# Fitting a minibinder to a response regulator

A protein surface that mixes oily side chains with charged ones poses a chemical problem: a binder must shield the oily parts from water without stranding polar groups that need partners. The target here is a response regulator from Anatilimnocola floriformis, possibly just one domain of it, and the binder has 94 residues.

Target sequence: MSVEGNDVLVIDDNSDSAHVLALLLRSWGYRARIAYSALEGLDAAKSSKPKCIVSDIGMPGMTGYDLARLIRQDDQLRDVPLIAFTAYSEPHEALKAGFDSHLVKTTDPLLIKDLLAKIVTMDKRLDQSEDLIKKQGEVIAEARDVMREVHKDVKEIKEELKEVKEDVGQIKKEIKEKS

Starting binder: EELESKSELELKLEKIIAKFLKKYPKGDPNAFENFPKEALEFLKKIKNPKDRKYFKKLIVSIMKFFMNFFGSKSGGSEEAEEQYKKFMKEFEEI

Here is the predicted structure of the unmutated complex.
């Protein structure tokens, strides 16, 4: 529920844009760090793993697309939520490069706040859900084993019944022939 | 007497932004007008000219961010644009 103290890394070569977003994040209770290039951002993320990365795409040199690919290739950073925050809407390429979400810089601040809160708190809920899913999977596996044994037993009973039916039929046939 | 540090000033601005954003979901029609007024008062109290210039630029960027949203969503209300221009005129005099 609370986002207090979660570290968000803002990556944008436009210092005004980066500072506006960082101020918004801090006003909502996040700790916000700023990097002014993709390389600086990657170094900052490796130095201290952020809870979430919000990155512009159109940066000189290494683009946000390049950054996303590098983050997804890094064993320590590949699971970090990565949001594209850009001047124009091209969500297909952002998602293909490895971004989890795409926001246009004119997006309503309240929608940005809601999205970030959801993303930042999701790790805790996912951990709890993964534990629950694992426990449920164990119960289902046990139930499946029991059902497999029952199915096997039912199959054996059907085969035995078929044999009994054949035996009865043969006995009836033999009775008629002697009669 | 003692001049506030840049980080102390940033914290004050963060509180002003937080106050505005807290009122925004309640549909306060004056929310956009109230933020510029508080920002102007914040700027007037900054004694160091380099800091004042820095925060003035930053506040202008924040206003542009909010104006782009409000202009896009409300059809670019002439009232919002007029208030923005009036606010910018007052800012130029600082």
């Amino acid at each position: 529920m609370s986002v207090e103290g979660n570290d968000v890394l803002v990556i944008d070569d436009n210092s005004d844009s980066a500072h506006v977003l960082a101020l918004l994040l801090r006003s909502w209770g996040y700790r916000a760090r700023i990097a002014y290039s993709a390389l600086e951002g990657l170094d900052a993320a490796k130095s201290s793993k952020p809870k979430c990365i919000v990155s512009d795409i159109g940066m000189p040199g290494m683009t946000g697309y390049d950054l996303a690919r590098l983050i997804r290739q890094d064993d320590q950073l590949r699971d970090v939520p990565l949001i594209a925050f850009t001047a124009y809407s091209e969500p297909h390429e952002a998602l293909k490069a490895g971004f989890d979400s795409h926001l246009v810089k004119t997006t309503d601040p309240l929608l940005i706040k809601d999205l970030l809160a959801k993303i930042v708190t999701m790790d805790k809920r996912l951990d709890q859900s993964e534990d629950l899913i694992k426990k449920q999977g164990e119960v289902i596996a046990e139930a499946r084993d029991v059902m497999r044994e029952v199915h096997k037993d039912v199959k054996e009973i059907k085969e035995e019944l078929k044999e009994v039916k054949e035996d009865v039929g043969q006995i009836k046939k033999e009775i008629k022939e002697k009669s | 007497e003692e001049l506030e540090s840049k980080s102390e000033l940033e914290l004050k601005l963060e509180k002003i932004i937080a106050k505005f954003l807290k009122k925004y979901p309640k549909g306060d029609p004056n929310a956009f007008e109230n933020f510029p007024k508080e920002a102007l008062e914040f700027l007037k109290k900054i004694k160091n000219p380099k800091d004042r210039k820095y925060f003035k630029k930053l506040i202008v960027s924040i206003m542009k961010f909010f104006m782009n949203f409000f202009g896009s969503k409300s059809g670019g209300s002439e009232e919002a644009e007029e208030q923005y221009k009036k606010f910018m005129k007052e800012f130029e005099e600082i």

All structures and binding effects here are model predictions, not experimental findings. Each candidate is made from, and compared with, the best design so far, called the incumbent. Mutations are always in the binder.

## Candidate 1: Ile17His

What happens when histidine replaces an isoleucine in helix 1?

Prediction: The mutation is damaging. Neither the starting design nor this candidate docks reliably, so contacts cannot say why.

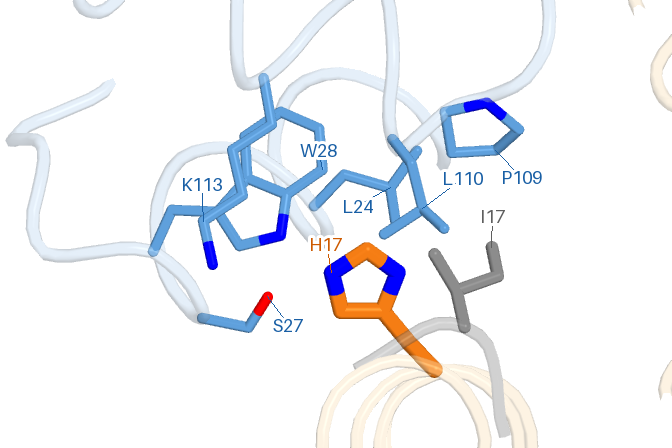
Ile17His near target Leu24, Ser27 and Trp28, with the old binder overlaid on the new pose; close-ups show old side chains gray, new ones orange and target residues blue. In every panel, a dashed line is a polar contact in that particular model; some don't hold up in repeat predictions, and the text doesn't count them.

## Candidate 2: Phe65Tyr

Does adding a hydroxyl to a ring in helix 3 matter?

Prediction: The hydroxyl is tolerated, leaving predicted binding about the same. Placement remains uncertain, and the starting design stays the incumbent.

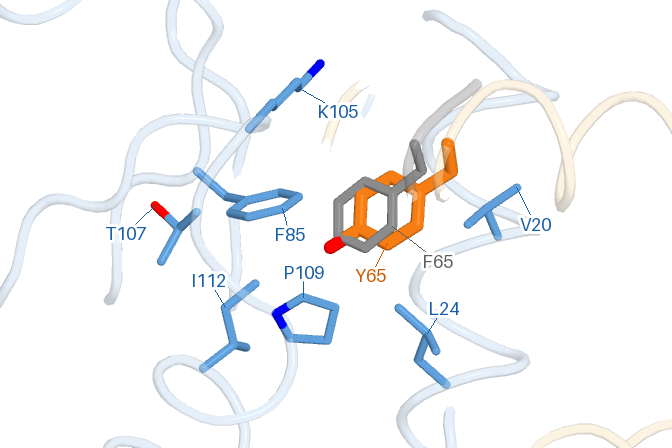
Phe65Tyr with target Val20, Leu24, Thr107 and Pro109.

## Candidate 3: Tyr54Gln

How does a flexible amide compare with an aromatic ring in helix 3?

Prediction: Glutamine is predicted to be damaging. It offers less flat, nonpolar surface, but no dependable interface is available to test that explanation.

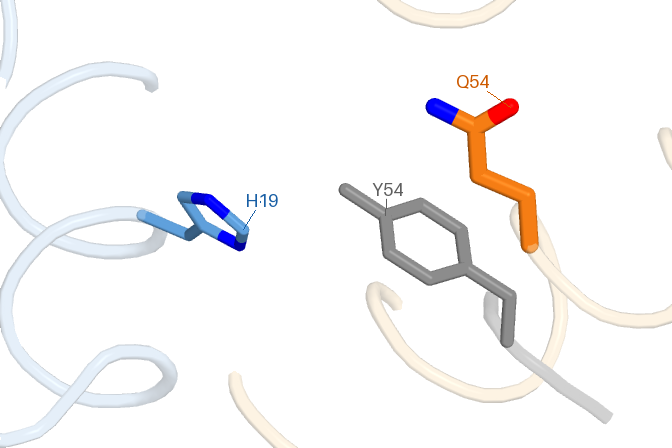
Tyr54Gln with target His19.

## Candidate 4: Tyr24Lys

What does a positive charge do in place of this helix 1 tyrosine?

Prediction: A damaging effect is expected. With docking unresolved before and after, no particular contact can be blamed.

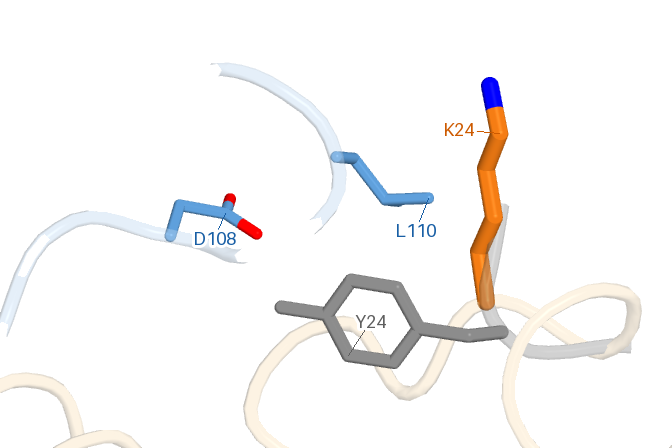
Tyr24Lys with target Asp108 and Leu110.

## Candidate 5: Phe65Gly/Phe69Tyr

What follows when helix 3 loses one ring and another gains a hydroxyl?

Prediction: Together they are damaging, and the pose is still unsettled. Glycine removes packing surface and tends to loosen helices, though either mutation could be responsible.

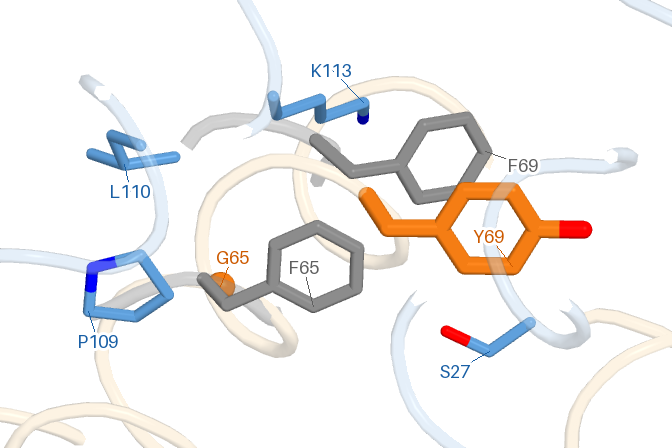
Phe65Gly/Phe69Tyr with target Ser27, Pro109 and Leu110, the old binder overlaid on the new pose.

## Candidate 6: Phe66Leu

How does a smaller hydrophobic side chain fare in helix 3?

Prediction: The swap is predicted to be damaging. Ring size or shape may matter, but neither design yields trustworthy contacts.

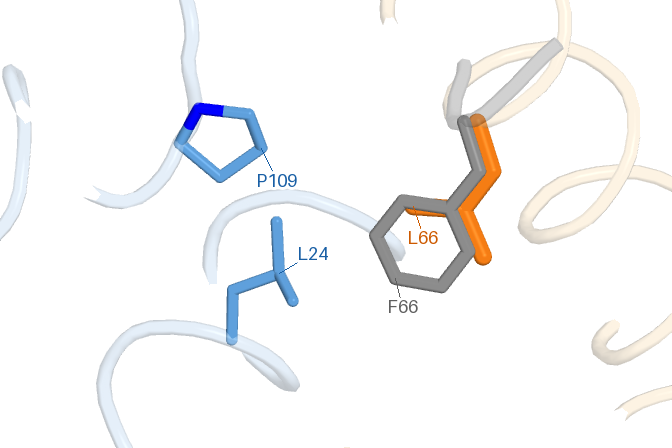
Phe66Leu with target Leu24 and Pro109.

## Candidate 7: Ile17Asn

What about a small amide at position 17?

Prediction: Asparagine is damaging, as histidine is. Docking stays uncertain, but both results suggest that this position prefers a nonpolar side chain.

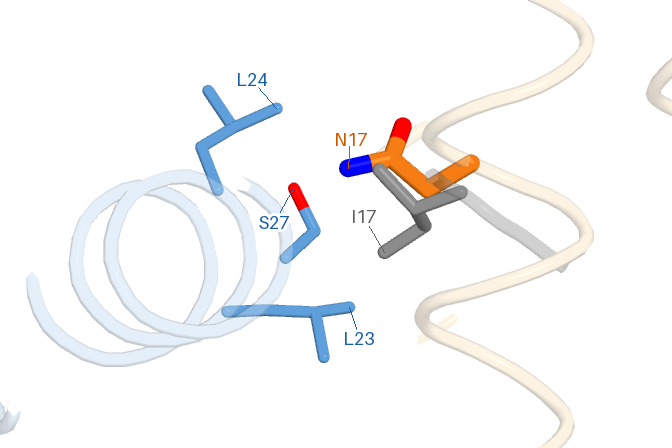
Ile17Asn with target Leu23, Leu24 and Ser27.

## Candidate 8: Phe65Tyr/Gly71Ala

What happens when Tyr65 is paired with alanine further along helix 3?

Prediction: The pair is advantageous and becomes the incumbent. A well-defined pose emerges where there was none. Tyr65 lies against target Val20, Leu24 and Pro109 and hydrogen-bonds to the backbone of Thr107, using both its oily ring and its polar tip.

Ala71 has no lasting contact with the target. Since Phe65Tyr alone is neutral, alanine appears to make the difference in this background, perhaps by steadying the helix.

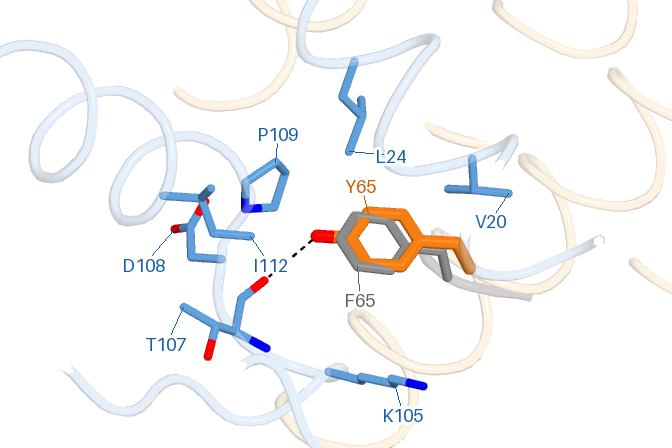
Phe65Tyr with target Val20, Leu24, Thr107 and Pro109.

## Candidate 9: Ile17Glu/Lys57Ile

What if helix 1 gains a charge while helix 3 loses one?

Prediction: The combination is severely damaging, and reliable docking disappears. In the incumbent, Ile17 rests on target Leu23 and Ser27, while Lys57 grazes Asp16. Glutamate beside a leucine is probably costly, as is losing a positive charge near an aspartate, but the effects cannot be separated.

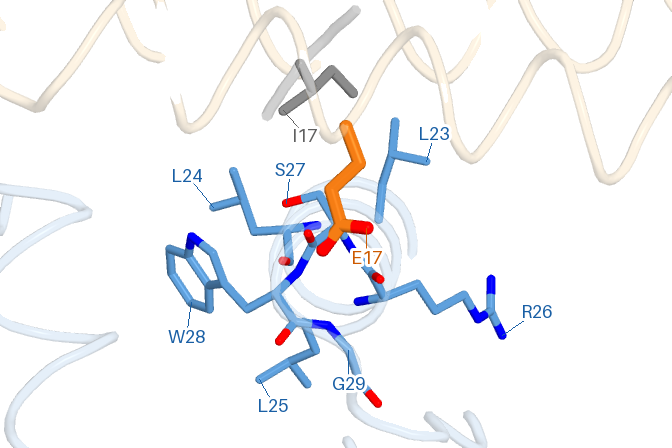
Ile17Glu with target Leu23, Arg26 and Ser27, the candidate overlaid on the earlier design's pose.

## Candidate 10: Ile62Phe/Phe69Met

What comes of adding a ring at one helix 3 position and removing one at another?

Prediction: This exchange is predicted to be advantageous and is carried forward. Ile62 covers target Val20 and Leu24, whereas Phe62 covers Leu23 and Leu24. Met69 keeps the old ring's contact with target Asp108 but gives up Pro109.

Binder Phe66 now reaches Pro109, and binder Leu21 meets target Leu24. Meanwhile, binder Glu14 leaves Ser27 and Tyr24 leaves Leu110. The nonpolar surfaces may fit together better overall, though neither mutation can claim the credit alone.

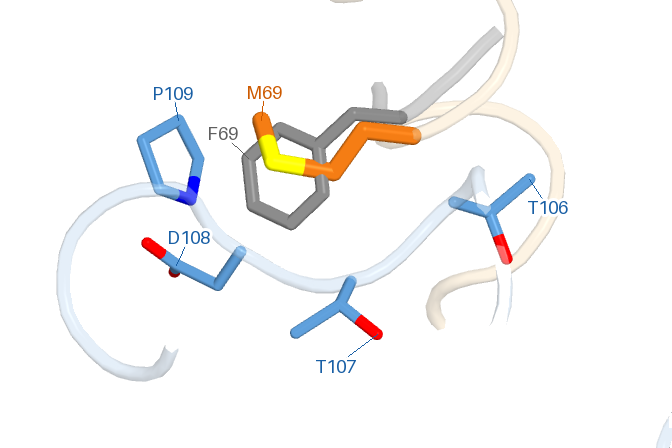
Phe69Met with target Thr106, Thr107, Asp108 and Pro109.

## Candidate 11: Tyr24Phe/Ser61Val

What is the effect of making both helices less polar?

Prediction: The result is strongly damaging. Tyr24 hydrogen-bonds to target Asp108, while Phe24, lacking the hydroxyl, has no steady hold on the target. In helix 3, Val61 retains serine's contact with target Asp16 and adds Val20. The lost hydrogen bond is a plausible cause, but so is a bulkier, oily group beside Asp16.

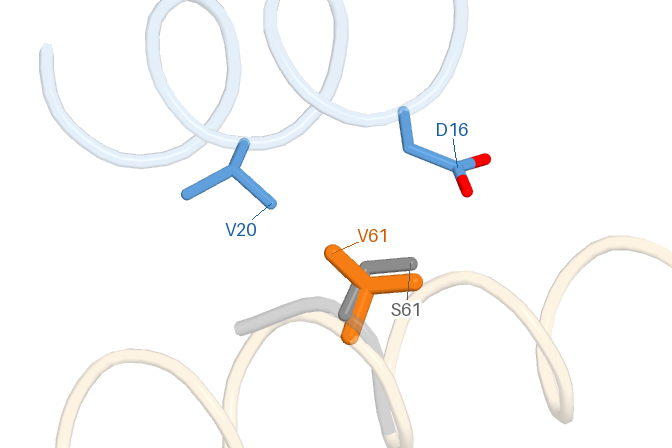
Ser61Val with target Asp16 and Val20.

## Candidate 12: Ala18Leu

What does extra nonpolar bulk do at this helix 1 position?

Prediction: Leucine is advantageous, giving a new incumbent. Ala18 only brushes target Ser27, and Leu18 brushes both Ser27 and Trp28. Binder Glu14 regains Ser27, while Tyr65 picks up target Lys105 and releases Leu24. Leucine may shelter the edge of the oily patch, though such light contacts explain little.

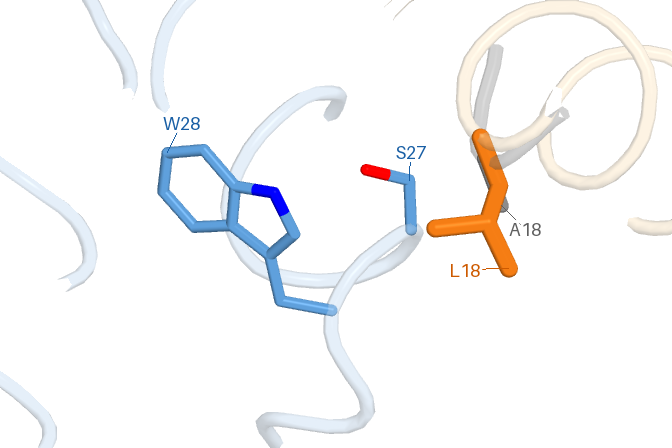
Ala18Leu with target Ser27 and Trp28.

## Candidate 13: Pro25Ala

How does alanine compare with proline in helix 1?

Prediction: The mutation is expected to be advantageous, and it is kept. Both residues sit against target Leu110, and binder Tyr24 now rejoins them there. Glu14 loses Ser27, and Tyr65 loses Lys105. Alanine restores a backbone NH and removes proline's constraint, which may let this stretch settle against Leu110.

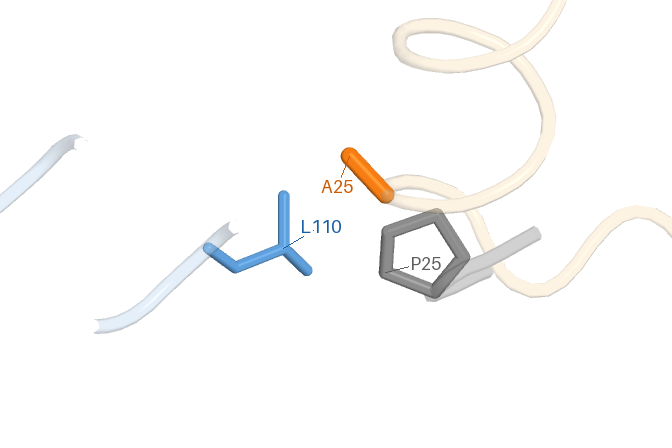
Pro25Ala with target Leu110.

## Candidate 14: Ile17Val

What happens when position 17 is shortened by one carbon?

Prediction: Valine proves advantageous in the model and joins the incumbent. Like isoleucine, it touches target Leu23 and Ser27. The gains lie elsewhere: binder Phe62 against Leu23, and Tyr65 against Phe85, with a hydrogen bond to the backbone of Lys105. Unlike histidine, asparagine or glutamate, valine stays nonpolar, and its smaller size may let helix 3 seat better.

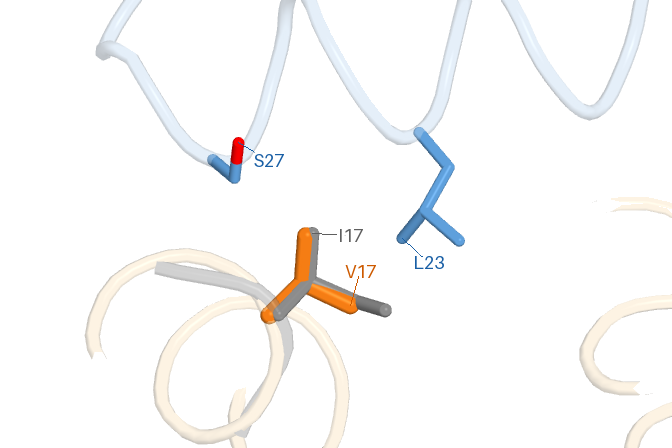
Ile17Val with target Leu23 and Ser27.

## Candidate 15: Tyr54Arg/Ser61Pro

What do arginine and proline do together in helix 3?

Prediction: They are predicted to be severely damaging, so the incumbent stands. Tyr54 lightly touches target His19, but Arg54 finds no stable partner. Ser61 skims target Asp16 and Val20, whereas Pro61 presses on Asp16.

The binder shifts. It loses the Lys57 salt bridge to Asp16, along with packing of Leu58 on His19 and Val17 on Ser27. New contacts with target Leu23, Leu24 and Pro109 evidently do not compensate. Proline may distort the helix, but Tyr54Gln is damaging alone, so losing that ring could also contribute.

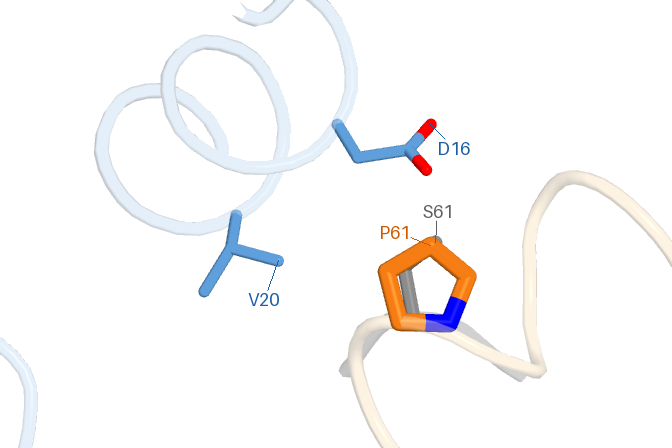
Ser61Pro with target Asp16 and Val20.

## The overall best design

Candidate 14 is best, with a confidently modelled interface and far better predicted binding than the start. It carries Ile17Val/Ala18Leu/Pro25Ala/Ile62Phe/Phe65Tyr/Phe69Met/Gly71Ala.

Final binder: EELESKSELELKLEKIVLKFLKKYAKGDPNAFENFPKEALEFLKKIKNPKDRKYFKKLIVSFMKYFMNMFASKSGGSEEAEEQYKKFMKEFEEI

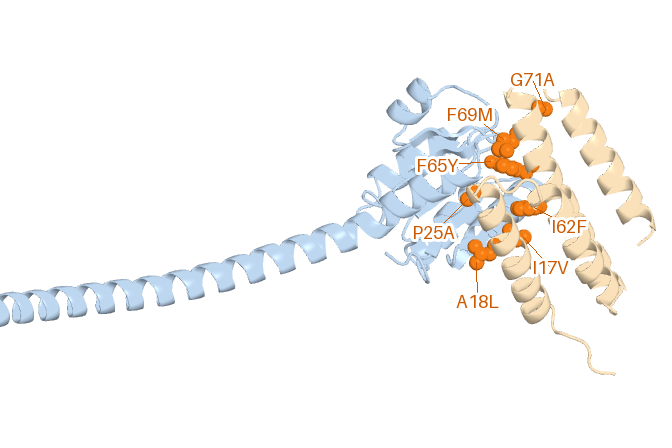
The final complex, with the target pale blue, the binder pale orange and side chains that differ from the start as orange spheres.

## What this target wants

The predictions favor nonpolar coverage of the target's helical patch around Leu23, Leu24 and Trp28, supplied by binder Leu13, Val17, Leu21, Leu58 and Phe62. Position 17 does best with a compact hydrophobic side chain, while a leucine at 18 suits the edge by target Ser27. Binder Phe66 covers Pro109, Ala25 meets Leu110, and flexible Met69 lies along target loop residues Thr106 and Asp108.

Around this core, the models favor specific polar partners. Binder Tyr65 combines ring packing with hydrogen bonds to the backbone of target Lys105 and Thr107. Binder Tyr24 hydrogen-bonds to Asp108, and Lys57 pairs with Asp16. Alanine at 25 and 71 probably helps through backbone shape.

The predictions argue against polar residues at binder position 17 and against giving up the rings at 24, 54 or 66. Glycine at 65, valine or proline at 61, and removal of the Tyr24 hydroxyl or Lys57 charge also warrant caution, although each is tested only alongside another mutation.